# Designing a minibinder for a Chloroflexota lipocalin-like protein

The target is a lipocalin-like domain-containing protein from Chloroflexota.

Target sequence: MIPSILGKWQQPAGQAFAGLWFQFNCDGTFQAGYPEMGITSSGTYQAQEGLIEMDQTQHTLGLTGHFDGRYSIEGNMLILNLADLGTPRSDSLEGRNRRLYQKVSE

Starting binder sequence: SLLREFEREMERLLRRHEREKRELIEEFSRRYRSGGDVSKEAIRKFVAKFLALANRYQEEVQEVEREYRREVARAQ

The two are predicted to dock like this:
């Protein structure tokens, strides 16, 4: 059983995109941001049983489209493996697109 | 010590990644701030370079972590 992805998660120091964050809301919407570049984005998602699908409908640079991915949650840590925009999800959580996020206290 | 060497190598990889990331961001800002219009193709190319840089960094970190685990096992 995989815990809920709800809430805000941010890549910590040492990660490839430190400071990049996602917020997953209970109404099926998400927001994201990467403050280092002044980028924000938003869209809709469905996440269940370690699989996630995201439809990014707004992005500061216009990078909209569909993301397929896998996730797991261990305490306050989210591991997220999103395939490149418009490509199918990986067969596992492992690989080059695997990123680690930590839960952000509100 | 093995731990001290591991920490130094991890710090070196992080500093290089942050420098390369900053340089790529600055290149994009200069190119597109002065020009005004930014094509979808140019943005996609920039994103591809950004992702490639991130993937290289992650692979290097994983290799350093694996080497450290091997060295610790040998020292037992």
């Amino acid at each position: 059983m995989i815990p809920s992805i709800l809430g805000k998660w941010q890549q910590p120091a040492g990660q490839a995109f430190a400071g990049l964050w996602f917020q997953f809301n209970c109404d099926g919407t998400f927001q994201a941001g990467y403050p280092e570049m002044g980028i924000t984005s938003s869209g809709t998602y469905q996440a269940q049983e370690g699989l996630i699908e995201m439809d990014q409908t707004q992005h500061t640079l216009g990078l909209t489209g569909h993301f397929d991915g896998r996730y797991s949650i261990e305490g306050n840590m989210l591991i997220l493996n999103l395939a490149d925009l418009g490509t199918p999800r990986s067969d596992s959580l492992e690989g080059r697109n695997r990123r680690l996020y930590q839960k952000v206290s509100e | 010590s093995l731990l001290r060497e591991f920490e130094r190598e991890m710090e070196r990889l992080l500093r290089r990644h942050e420098r390369e990331k900053r340089e790529l961001i600055e290149e994009f800002s200069r190119r597109y701030r002065s020009g005004g219009d930014v094509s979808k193709e140019a943005i996609r190319k920039f994103v591809a370079k950004f992702l490639a840089l991130a993937n290289r960094y992650q692979e290097e970190v994983q290799e350093v972590e694996r080497e450290y685990r091997r060295e610790v096992a040998r020292a037992q």

All structures and effects here come from computational predictions compared with one another, not from measurements.

## F28Q/F46Q/N55Y/Y57L

What happens when the starting binder takes F28Q/F46Q/N55Y/Y57L, spread over both helices?

Prediction: Computed binding falls sharply, and the variant cannot be placed reliably. Originally, binder F28 and F46 rest against target L61 and M37, N55 meets target R96, and Y57 hydrogen-bonds to the target's G14 backbone. Glutamine is a polar replacement for phenylalanine and leucine lacks tyrosine's hydroxyl, but their effects cannot be separated.

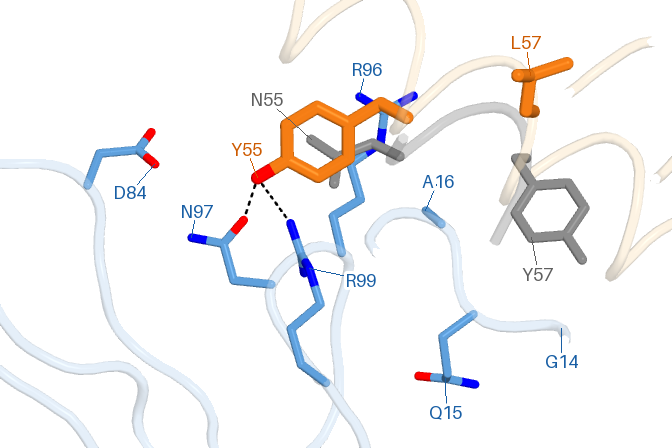
N55Y/Y57L near target G14, A16 and R96, with old side chains gray, new ones orange and target residues blue. Dashes in these pictures mark polar contacts in a single prediction; the text follows the consensus of the predictions, so the two can differ.

## E59D

Does shortening an acidic side chain on helix 2 with E59D matter?

Prediction: The substitution is predicted to be harmless. Glutamate only grazes target R96, whereas aspartate forms a salt bridge with it. Binder K21 meanwhile loses its hydrogen bond to the target's A16 backbone, perhaps offsetting the gain. The starting design remains the current lead.

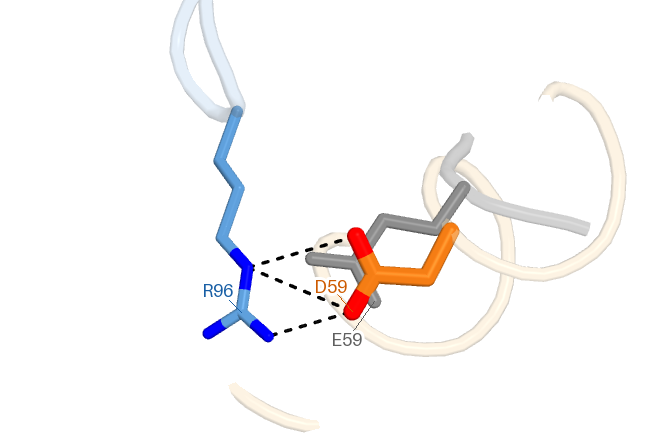
E59D beside target R96.

## V64A

What about V64A, further along helix 2?

Prediction: Computed binding is essentially unchanged. Neither side chain keeps contact with the target, and valine stays.

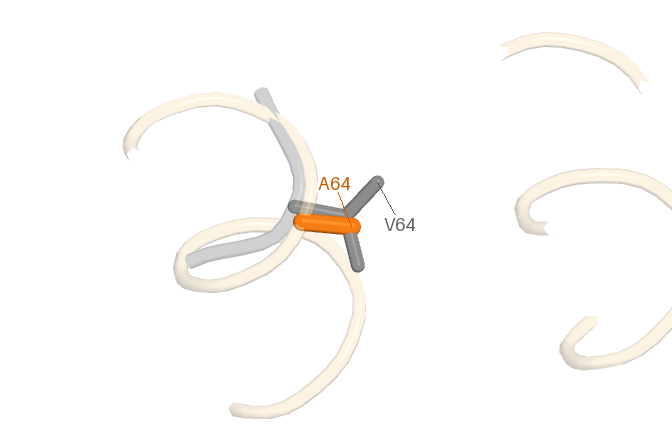
V64A, with no target residue close enough to draw.

## E18N/F46Y/A54W/N55E

How does the binder respond to E18N/F46Y/A54W/N55E?

Prediction: The effect is strongly negative, leaving no trustworthy complex. Removing binder E18's charge could ease repulsion from target E36. However, F46Y adds a hydroxyl near target M37, N55E adds charge near R96, and A54W puts great bulk where alanine fits against target F17. Crowding there is plausible but unproven.

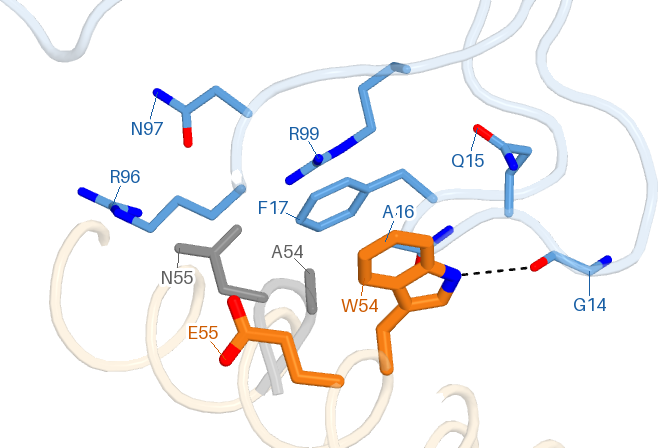
A54W/N55E near target F17, R96 and R99.

## F50L

What follows when F50L replaces a helix 2 aromatic ring with a smaller side chain?

Prediction: Computed binding rises sharply. Phenylalanine touches target F17, Y34 and M37; leucine keeps only F17, while binder F28 now reaches M37. Leucine may let the helices settle more comfortably against this hydrophobic patch, although the contacts alone do not explain so large a gain. This variant becomes the current lead.

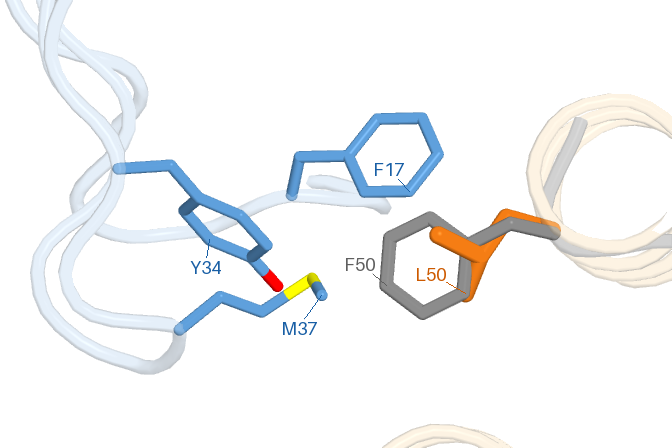
F50L beside target F17, Y34 and M37.

## E18D/K21P/L51F/Y57F

Where does E18D/K21P/L51F/Y57F take the current lead?

Prediction: The set is predicted to be very harmful, and its placement is uncertain. Binder K21 normally hydrogen-bonds to target Y34 and the A16 backbone, touches F17 and forms a salt bridge with E36. Proline cannot supply that polar chemistry and tends to disrupt helices. Y57F also removes a hydroxyl near target G14, L51F adds bulk at F17, and E18D keeps a negative charge near E36.

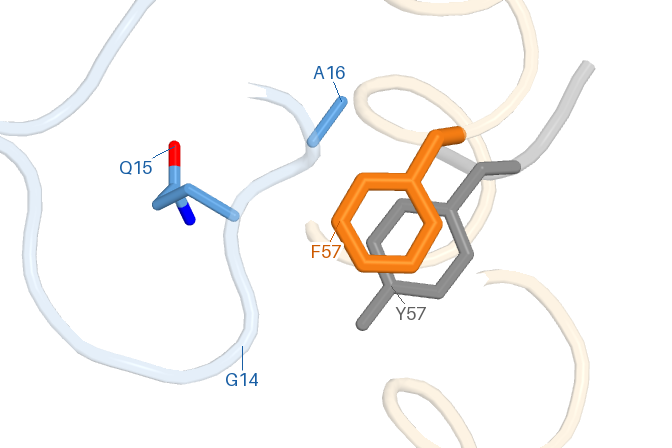
Y57F near target G14, Q15 and A16.

## E18I/I25K/F28M/L50E

What does redistributing charge with E18I/I25K/F28M/L50E do?

Prediction: It is expected to weaken binding greatly, with no dependable binding mode. In the current lead, binder I25 lies against target E36 and M37, F28 against M37 and L61, and L50 against F17. Burying new charges at 25 and 50 could outweigh any relief from removing E18's charge.

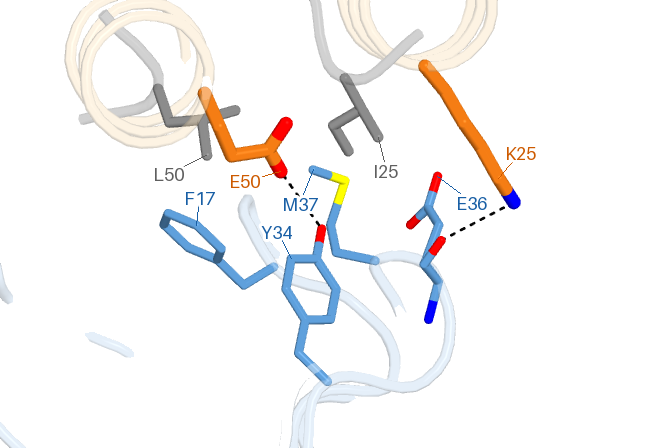
I25K/L50E near target F17, Y34, E36 and M37.

## K21Y/I25S/L51G/Y57R

How does K21Y/I25S/L51G/Y57R fare across the two helices?

Prediction: Computed binding drops steeply, and the arrangement is unresolved. Tyrosine cannot replace binder K21's salt bridge, serine and glycine strip hydrophobic surface from beside target M37 and F17, and arginine replaces the ring against target A16. Any of these could contribute.

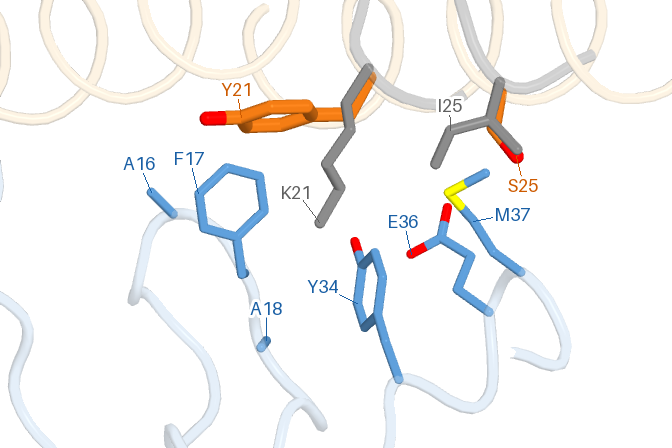
K21Y/I25S laid onto the earlier design's pose, near target A16, Y34, E36 and M37.

## I43Y

What is the effect of a larger side chain on helix 2, I43Y?

Prediction: The effect is negative. Both residues contact target L61 and L63, so the partners alone do not explain the decline. These loop leucines may suit a compact aliphatic group better than a ring bearing a hydroxyl. Isoleucine stays.

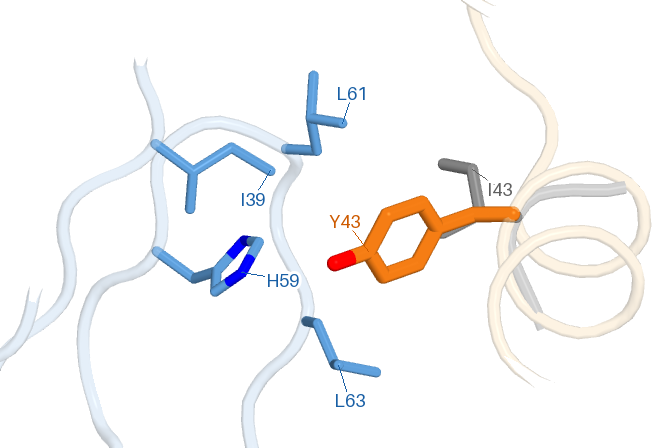
I43Y near target L61 and L63.

## S29F/K49R/N55G/Q62M

What comes of combining S29F on helix 1 with K49R/N55G/Q62M on helix 2?

Prediction: The combination is predicted to be helpful. Binder F29 reaches target M37 and M62 reaches target G95, where the old residues made no lasting contact. Position 49 stays out of contact, and G55 only brushes target R96 and R99. Binder Q58 trades its hydrogen bond to R99 for packing against R96 and R98, and V47 gains contact with target L63.

Added hydrophobic coverage may explain the gain, but no substitution earns individual credit. All four enter the current lead.

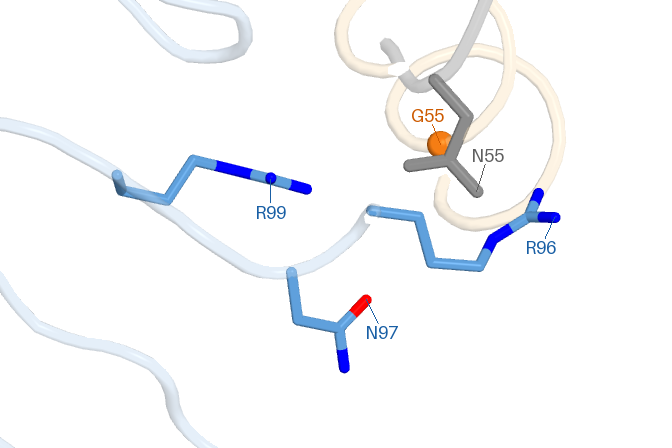
N55G near target R96, N97 and R99.

## V64A

Does V64A behave differently in this new background?

Prediction: The effect is again neutral. Position 64 still makes no sustained target contact, and valine is retained.

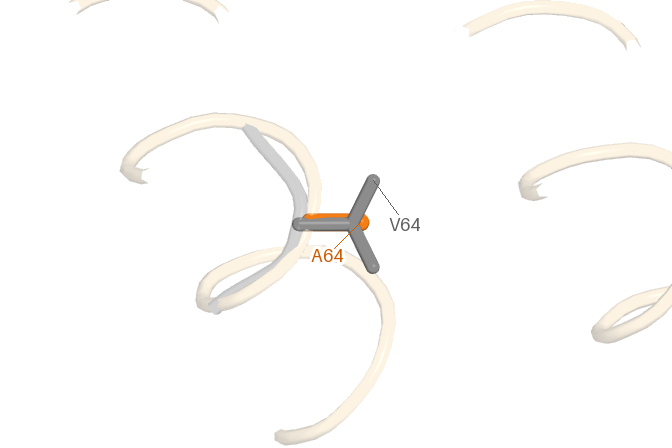
V64A, with no target residue within drawing range.

## E27G

What does removing a helix 1 side chain with E27G do?

Prediction: Computed binding holds about level. Neither residue engages the target. Glycine generally destabilizes helices, but no cost is evident here, and the current lead stands.

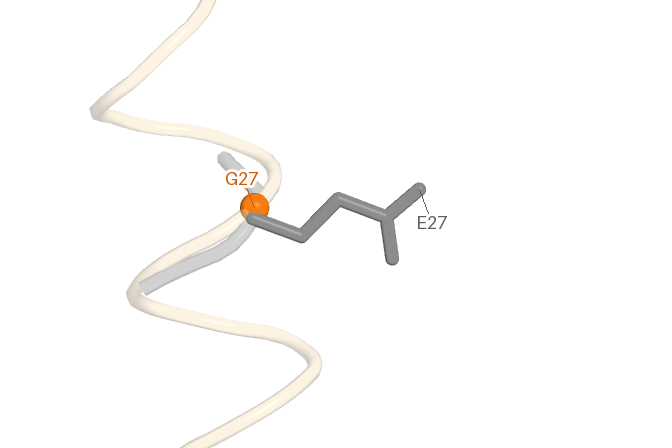
E27G, with no target residue near enough to show.

## F28M/I43L/L50F/E59Q

How does F28M/I43L/L50F/E59Q compare with the current lead?

Prediction: It is expected to weaken binding greatly. Binder M28 makes fuller contact with target M37 and reaches L61, while L43 keeps target L61 and L63. Restored F50 touches target F17 and M37, but binder F46 loses M37 and L51 loses F17. Neutral Q59 still touches target R96, without the salt bridge E59 makes in the current lead. The lost packing fits the idea that phenylalanine at 50 crowds its neighbours, though this variant does not isolate it.

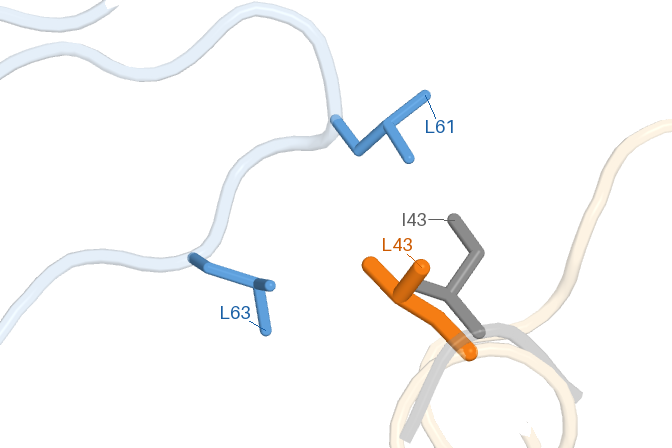
I43L beside target L61 and L63.

## K21Y/F29M/L50M/A54Y

What happens with the tyrosines and methionines of K21Y/F29M/L50M/A54Y?

Prediction: Computed binding goes far down, and no credible complex emerges. The binder gives up K21's charge opposite target E36 and F29's ring against M37, while changing both 50 and 54 beside target F17. Tyrosine at 54 may be too bulky, as suspected for tryptophan.

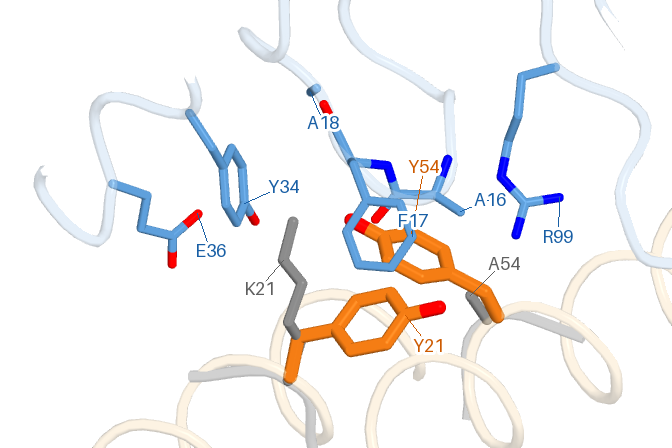
A54Y/K21Y laid onto the earlier design's pose, near target A16, F17, Y34 and E36.

## F28N/A52S/Q58N/E59D

Do the small polar residues of F28N/A52S/Q58N/E59D change the picture?

Prediction: They are predicted to be harmful together. Binder N28 loses a faint contact with target M37, and S52 only skims target R96, without alanine's backbone hydrogen bond. N58 exchanges packing for hydrogen bonds to the target's R96 and R98 backbone, while D59 preserves the salt bridge. Binder L50 gains target M37, but M62 loses G95. The new contacts apparently fail to repay the losses.

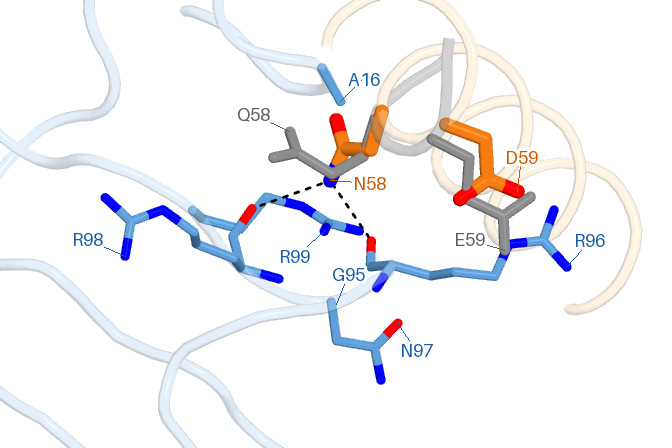
Q58N/E59D near target G95, R96, R98 and R99.

## Y57D

What does Y57D alone do on helix 2?

Prediction: The effect is strongly negative. Tyrosine hydrogen-bonds to the target's G14 backbone and lies against A16; short, charged aspartate does neither. Binder H17 also loses its hydrogen bond to the A16 backbone, suggesting that tyrosine helps hold this loop against both helices.

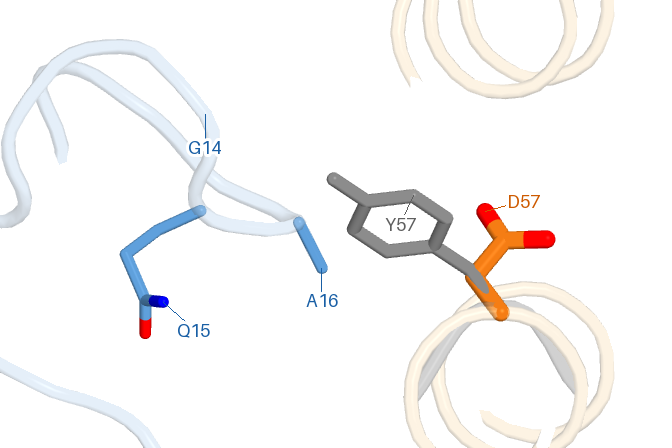
Y57D near target G14, Q15 and A16.

## What this target wants from a binder

The best design carries S29F/K49R/F50L/N55G/Q62M and is predicted to bind far better than the start, with a confidently modelled interface.

Final binder sequence: SLLREFEREMERLLRRHEREKRELIEEFFRRYRSGGDVSKEAIRKFVARLLALAGRYQEEVMEVEREYRREVARAQ

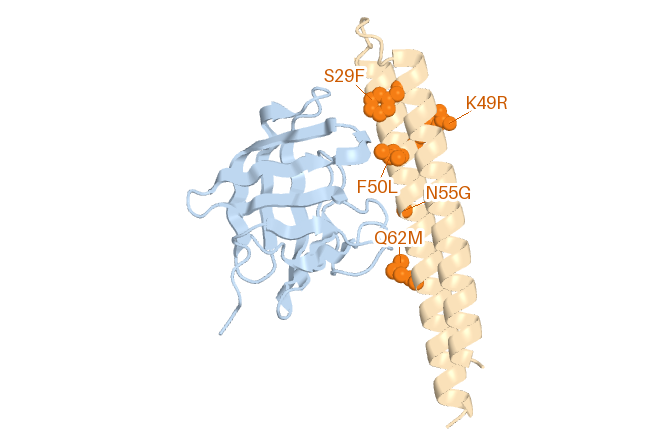
The whole final complex, with the target pale blue, the binder pale orange and side chains that differ from the start as orange spheres.

The predictions favor a closely fitted hydrophobic centre. Binder L50, L51 and small A54 meet target F17, while I25, F29 and F46 cover target M37. Binder I43 and V47 supply aliphatic partners for the target's L61/L63 loop.

Around this centre, they favor Y57's ring and hydroxyl at the target's G14–A16 loop, supported by binder H17 and L14, and a positive K21 opposite target E36. Binder A52, Q58, acidic E59 and M62 line the target's G95–R98 loop. Positions 27 and 64 tolerate the smaller residues tried.

Single substitutions give the clearest warnings: avoid phenylalanine at 50, tyrosine at 43 and aspartate at 57. Combined variants suggest, less certainly, avoiding bulk at 54, charge in the hydrophobic centre and loss of K21.